Interviewer: The target is the YebG family protein from Thiopseudomonas alkaliphila.

Target sequence: MAIETLYRSTRDPKTLFMEKNLADQHDKMLELAERLTDLIGDAVPALTEDHCEEVAIYLAKHRDIFARAFRNQLKALDELTPSSETPEA

Starting binder: SNSSKILILYAIGVAAMLDALFYIDEYEDNGGSLSKDALDGLKNAKKILRYAYDQLKKKAKKDDELVRKFLETIERFMDSAEDVIRNN

The two are predicted to dock like this:
């Protein structure tokens, strides 16, 4: 049996990655989502706290797509799809 | 499901609101002016706001109070963006 090295996300300790940079990117995503939750709550009072968190996580998870869309590459938004490659009941 | 599509549209709308707010705040901080690149960015944010508005209006339940309030919020951001665009 080969030795495996796993990297634990600091901000999401239940999540393990095979590469350090993936764990680092996950932690950066969660940090961004935390900041976005506060900003969204202030800017969009129509959203509930739970919706602000869900939206913030979604934005942070797909931050590269949104950054491209805001640089006049609107077709980048076509890459936003619900994950369907692993169907869930 | 329709719920997942609605969440995505909320995310798109919120992202465009935050982007527009950045440029609107810069406009006010600079005494009523934006660089050409910032103005182009604000125009793009308004396009994305329009997209989210139109899609939510088509796809969401018509009697959903959260959707109605969110659409009103998009309208306020689009109006603010248009005022800044008109003055530049």
């Amino acid at each position: 049996m080969a030795i495996e090295t796993l990297y634990r996300s600091t901000r999401d300790p239940k999540t393990l990655f095979m590469e350090k940079n993936l764990a680092d990117q996950h932690d950066k995503m969660l940090e961004l989502a935390e900041r976005l939750t506060d900003l969204i709550g202030d800017a969009v009072p129509a959203l509930t706290e739970d919706h602000c968190e869900e939206v913030a996580i979604y934005l942070a998870k797909h931050r590269d797509i949104f950054a491209r869309a805001f640089r006049n590459q609107l077709k980048a938004l076509d890459e936003l799809t619900p994950s369907s490659e692993t169907p869930e009941a | 499901s329709n719920s997942s599509k609605i969440l995505i549209l909320y995310a798109i709308g919120v992202a465009a609101m935050l982007d527009a707010l950045f440029y609107i705040d810069e406009y006010e901080d600079n005494g009523g002016s934006l660089s050409k690149d910032a103005l182009d960015g604000l125009k793009n944010a308004k396009k994305i706001l329009r997209y989210a508005y139109d899609q939510l209006k088509k796809k969401a339940k018509k009697d959903d109070e959260l959707v109605r309030k969110f659409l009103e919020t998009i309208e306020r951001f689009m109006d603010s963006a248009e005022d800044v665009i008109r003055n530049n």

All structures and binding changes here come from a model's predictions of each variant's interface, not from measurement.

What does the first step, binder valine 14 to alanine, do?

Designer: It is predicted to weaken binding. Val14, in helix 1, rests against the target's Ile40 and Val55, and with alanine the binder cannot be placed reliably. The smaller side chain probably leaves that hydrophobic patch underfilled.

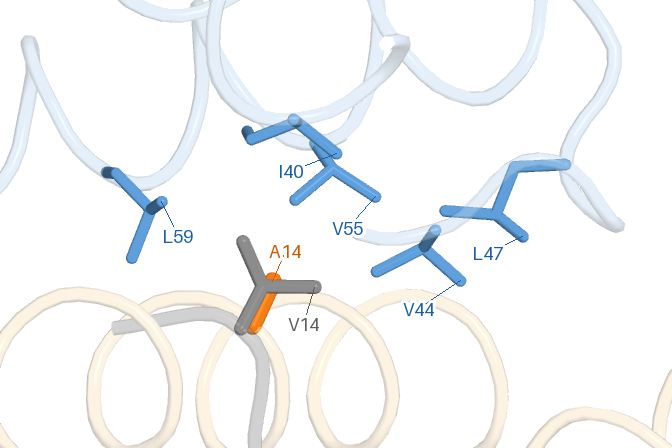
Valine 14 to alanine, with the old side chain gray, the new orange, and target residues including Ile40 and Val55 blue. Here and below, any dashes link polar atoms that lie close in one sampled model; only those that persist from model to model count as bonds in the text.

Interviewer: What about isoleucine 8 to leucine with threonine 73 to tyrosine?

Designer: Predicted affinity falls. Ile8 lies against target Tyr58, Leu80 and Pro82, while Thr73 in helix 3 grazes target Ala43, Val44 and Ala46. The variant's placement is uncertain, and either swap could be responsible.

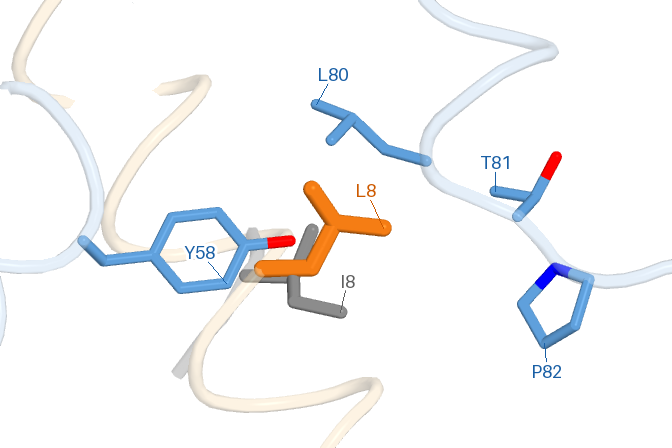
Isoleucine 8 to leucine beside target Tyr58, Leu80 and Pro82.

Interviewer: And serine 4 to phenylalanine with valine 14 to isoleucine?

Designer: The calculation disfavors the pair. Ser4 only brushes target Pro82, and Val14 already meets target Ile40 and Val55. Both swaps add bulk, but there is no dependable complex to show whether crowding is the cause.

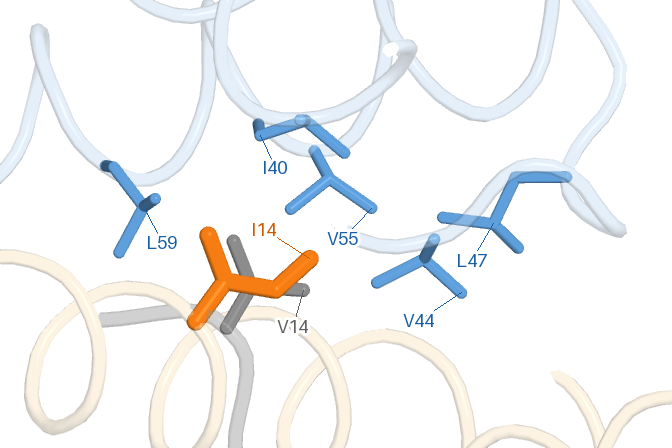
Valine 14 to isoleucine near target Ile40 and Val55.

Interviewer: Next come isoleucine 8 to methionine and alanine 15 to valine.

Designer: Together they are expected to hurt. Ala15 nestles against target Phe66 and Phe70, where a branched side chain may not fit, and methionine is more flexible than Ile8. The model settles on no clear binding position, so the cause stays open.

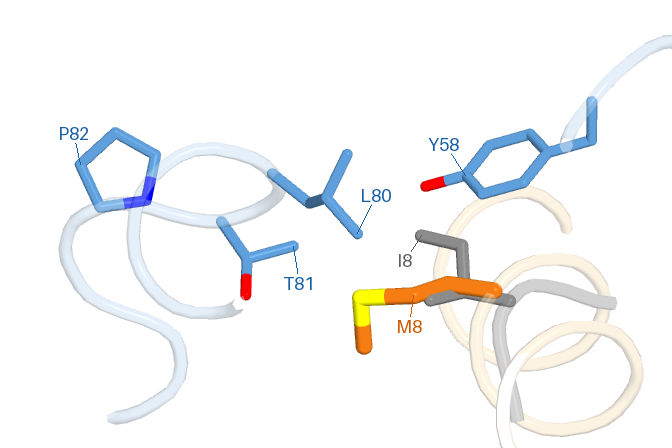
Isoleucine 8 to methionine beside target Tyr58, Leu80 and Pro82.

Interviewer: How about alanine 11 to isoleucine, alanine 15 to serine, asparagine 44 to threonine and isoleucine 48 to tyrosine?

Designer: That combination is predicted to be harmful. In the parent sequence, Ala11 meets target Tyr58 and Leu59, and Ala15 target Phe66 and Phe70. From helix 2, Asn44 hydrogen-bonds to the backbone of target Ala69 and Phe70, while Ile48 leans on target Phe70 and Leu74. With four swaps and no trustworthy complex, none can be singled out.

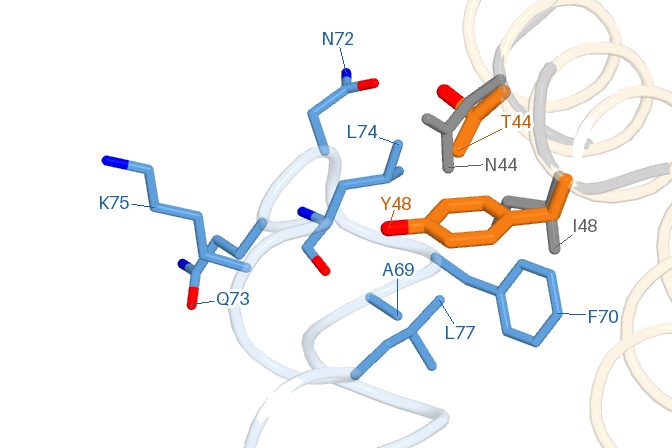
Asparagine 44 to threonine and isoleucine 48 to tyrosine, overlaid on the parent's pose near target Ala69, Phe70 and Leu74.

Interviewer: What does alanine 11 to valine do alone?

Designer: It lowers predicted affinity and leaves the binder's position uncertain. Ala11 sits against target Tyr58 and Leu59, so I infer there is little room beyond its methyl group.

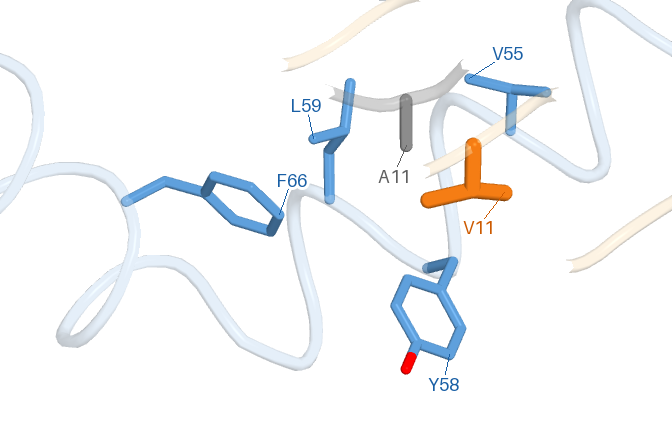
Alanine 11 to valine facing target Tyr58 and Leu59.

Interviewer: And leucine 7 to phenylalanine?

Designer: Predicted affinity rises sharply. Leu7, in helix 1, contacts target Glu54 and Val55; Phe7 keeps both and adds target Tyr58. The broad ring plausibly suits that aromatic neighbor, outweighing the contacts that binder Ile8, Ala11 and Leu66 lose with target Tyr58, Leu59 and Leu47, respectively. This becomes the parent sequence.

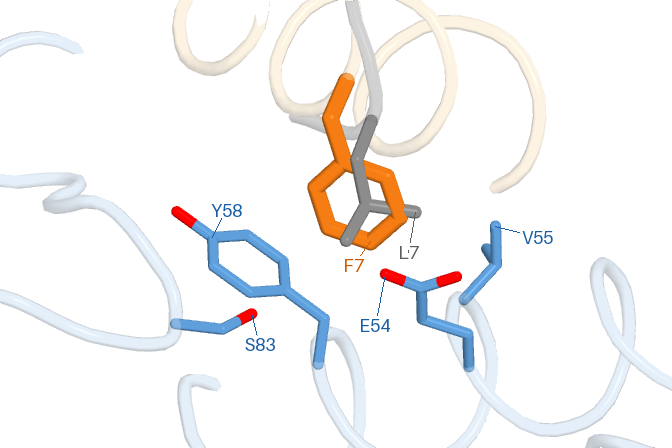
Leucine 7 to phenylalanine beside target Glu54, Val55 and Tyr58.

Interviewer: The next step combines valine 14 to isoleucine, alanine 15 to methionine, asparagine 44 to glutamine and the binder's phenylalanine 70 to tyrosine.

Designer: It is predicted to weaken binding greatly, and no reliable arrangement emerges. Every swap enlarges an interface residue, including binder Phe70, which lies on target Val44 and Leu47. Overfilling is plausible, as is disturbing Asn44's hydrogen bonds, but the effects cannot be separated.

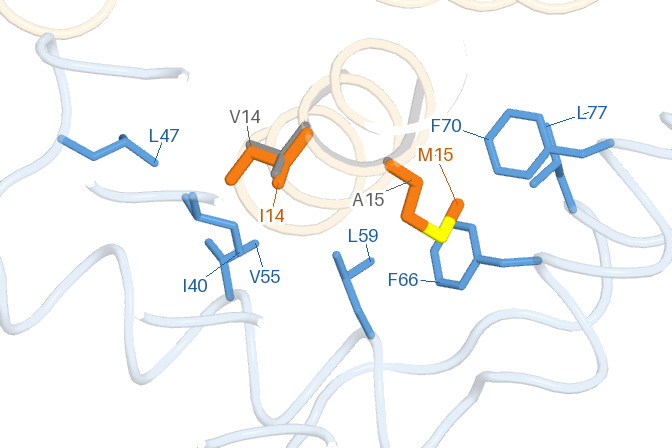
Alanine 15 to methionine and valine 14 to isoleucine, overlaid on the parent's pose near target Ile40, Val55, Phe66 and Phe70.

Interviewer: What about leucine 66 to isoleucine?

Designer: It is expected to hurt. Leu66, in helix 3, rests on target Ala46, whereas Ile66 only skims that residue and target His51. Branching nearer the backbone may suit this helical site less well.

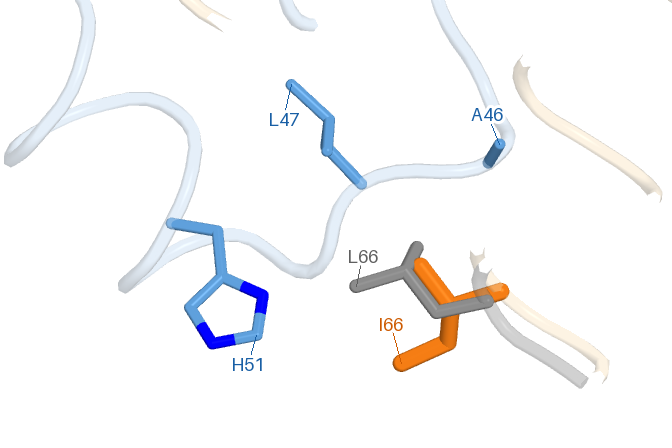
Leucine 66 to isoleucine near target Ala46, Leu47 and His51.

Interviewer: And alanine 16 to glycine with aspartate 19 to valine?

Designer: The calculation favors the pair, and both carry forward. Gly16 retains little contact with target Phe70, but Val19 replaces a charge against that ring with a hydrophobic surface. That is the likelier benefit, though it is not isolated. Binder Ala45 and Tyr51 gain contacts with target Phe70 and Leu77, respectively, while Asn44 loses its hydrogen bond to target Ala69.

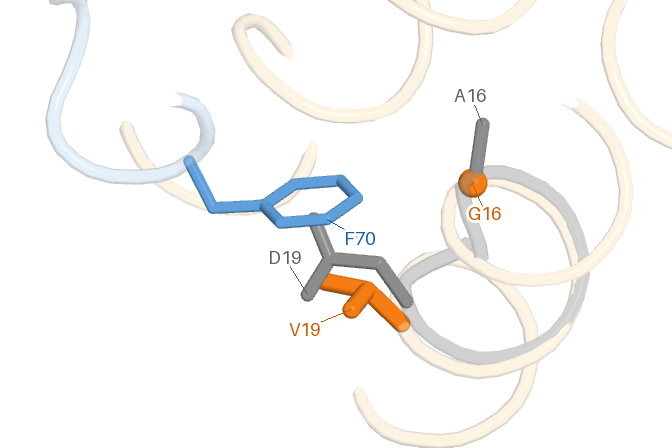
Aspartate 19 to valine and alanine 16 to glycine beside target Phe70.

Interviewer: Next are tyrosine 10 to valine, glycine 16 to alanine, methionine 17 to isoleucine and isoleucine 74 to leucine.

Designer: These are predicted to strengthen binding, and all enter the parent sequence. Ala16 again sits against target Phe70, and Ile17 keeps methionine's contact with target Val44. Val10 grazes target Val55, where Tyr10 has no stable contact, and position 74 has none either way.

Asn44 regains its bond to target Ala69 and Ile8 meets target Pro82, while binder Tyr51 and Phe70 let go of target Leu77 and Leu47. The credit belongs to the group.

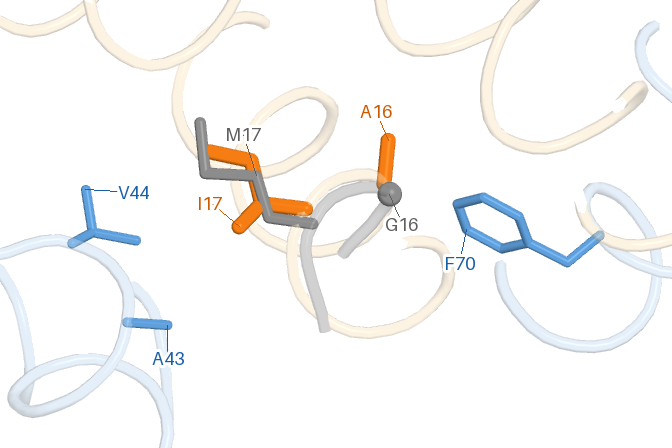
Methionine 17 to isoleucine and glycine 16 to alanine near target Val44 and Phe70.

Interviewer: How do serine 1 to aspartate and lysine 5 to threonine fare?

Designer: Predicted affinity drops. Position 1 loses a faint contact with target Glu85, and position 5 gains one with target Pro82. Binder Asn44 also loses its hydrogen bonds to the target backbone, which may matter more, although the local contacts do not explain that loss.

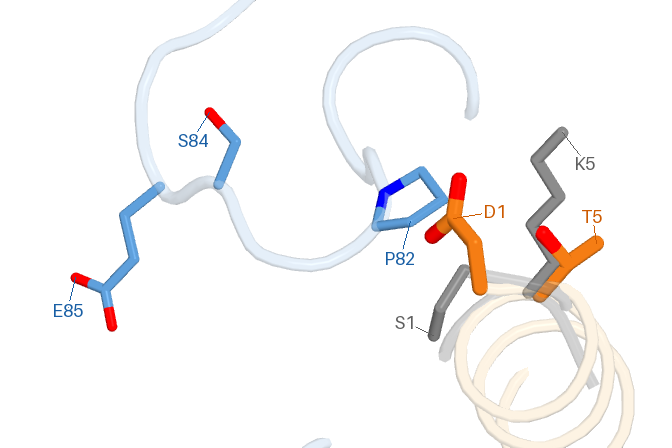
Lysine 5 to threonine and serine 1 to aspartate near target Pro82 and Glu85.

Interviewer: And lysine 47 to isoleucine?

Designer: Predicted binding is about the same. Lys47 has no lasting target contact, and Ile47 just reaches target Leu74, probably too lightly to matter. Binder Leu66 also picks up target Leu47. The swap is not kept.

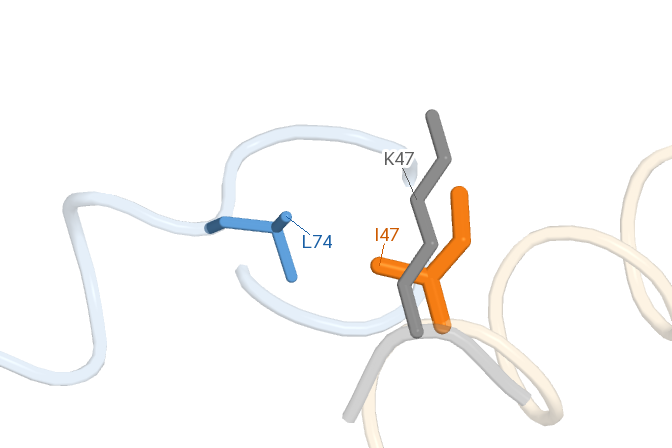
Lysine 47 to isoleucine beside target Leu74.

Interviewer: What happens with lysine 5 to histidine, alanine 15 to asparagine, isoleucine 48 to leucine and phenylalanine 77 to methionine?

Designer: Predicted affinity falls steeply. Asn15 keeps alanine's contacts with target Leu59, Phe66 and Phe70, and Leu48 keeps isoleucine's with target Ala69, Phe70 and Leu74. Position 5 still has no stable contact, position 77 loses a faint one with target Ala43, and some appear elsewhere, so contacts alone do not explain the drop. Burying Asn15's polar amide among hydrophobic residues is a plausible cost, but this step does not isolate it.

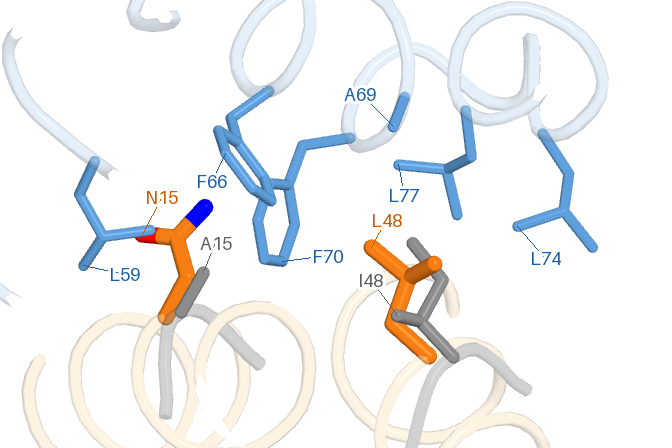
Isoleucine 48 to leucine and alanine 15 to asparagine near target Leu59, Phe66, Phe70 and Leu74.

Interviewer: What about alanine 16 to isoleucine?

Designer: It is strongly disfavored by the calculation. Both side chains meet target Phe70, but binder Ile8 trades target Pro82 for Tyr58, and binder Leu18 loses target Ile40. The extra bulk may shift helix 1 out of its seat.

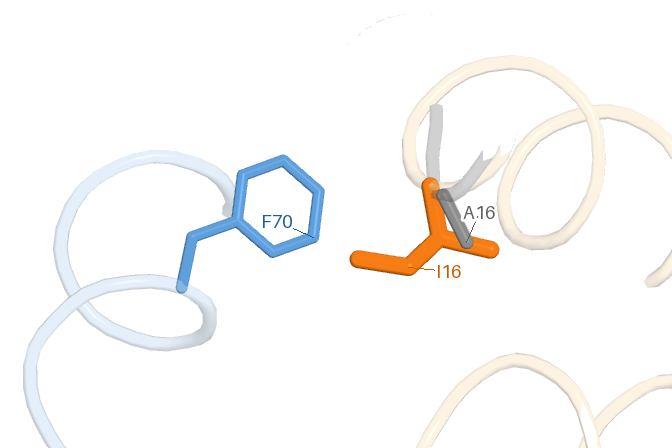
Alanine 16 to isoleucine beside target Phe70.

Interviewer: And leucine 66 to glutamate?

Designer: It is predicted to be harmless but no help, so the parent sequence stays. Leu66 now only grazes target Ala46 and His51, and Glu66 brushes just His51. The position probably lies at the rim, where a charge can remain in water.

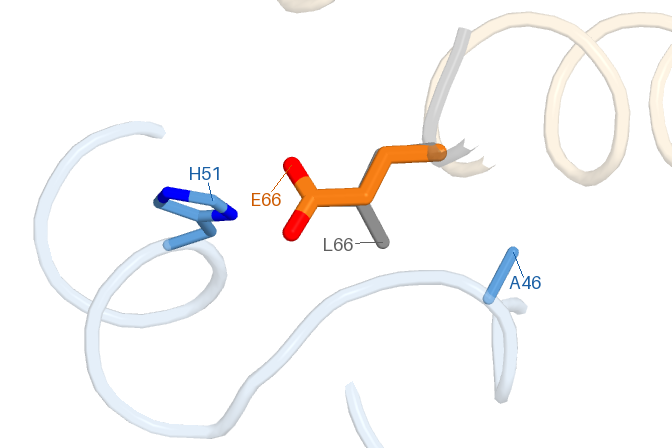
Leucine 66 to glutamate near target Ala46 and His51.

Interviewer: Which design comes out best overall?

Designer: The one carrying leucine 7 to phenylalanine, tyrosine 10 to valine, methionine 17 to isoleucine, aspartate 19 to valine and isoleucine 74 to leucine. It is predicted to bind far better than the starting binder, and its interface is modelled with confidence.

Final binder: SNSSKIFILVAIGVAAILVALFYIDEYEDNGGSLSKDALDGLKNAKKILRYAYDQLKKKAKKDDELVRKFLETLERFMDSAEDVIRNN

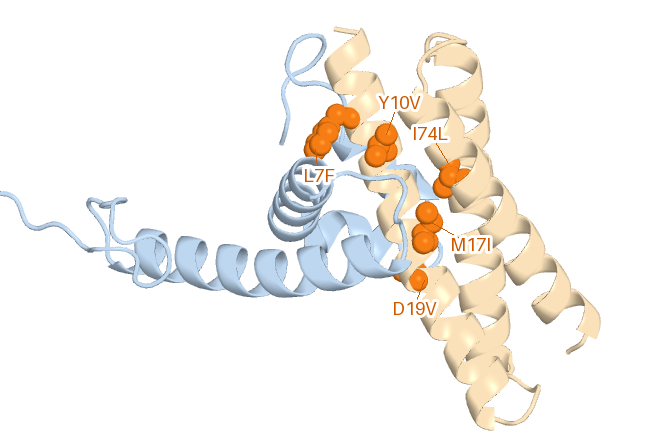
The final complex, with the target pale blue, the binder pale orange and the side chains that differ from the start as orange spheres.

Interviewer: What does this target want from a binder?

Designer: The predictions favor a closely fitted hydrophobic face on helix 1. The clearest gain is an aromatic ring at binder position 7, against target Glu54, Val55 and Tyr58. Aliphatic side chains carry much of the rest: Ile8 and Ile12 on target Leu80, Val14 and Leu18 on target Ile40, Ile17 on target Val44, and Val19 on target Phe70. Between them, positions 11, 15 and 16 favor alanine against the target's aromatic rings. From helix 2, Asn44 supplies hydrogen bonds to the target backbone and Ile48 covers target Phe70 and Leu74, while the binder's own Phe70 in helix 3 meets target Val44.

The predictions argue against enlarging Ala11 or Ala16, shrinking Val14, or putting isoleucine at position 66. Every variant that enlarges Val14 or replaces Ile8, Ala15, Asn44 or Ile48 is also disfavored, but those swaps always come with others, so that warning is less certain.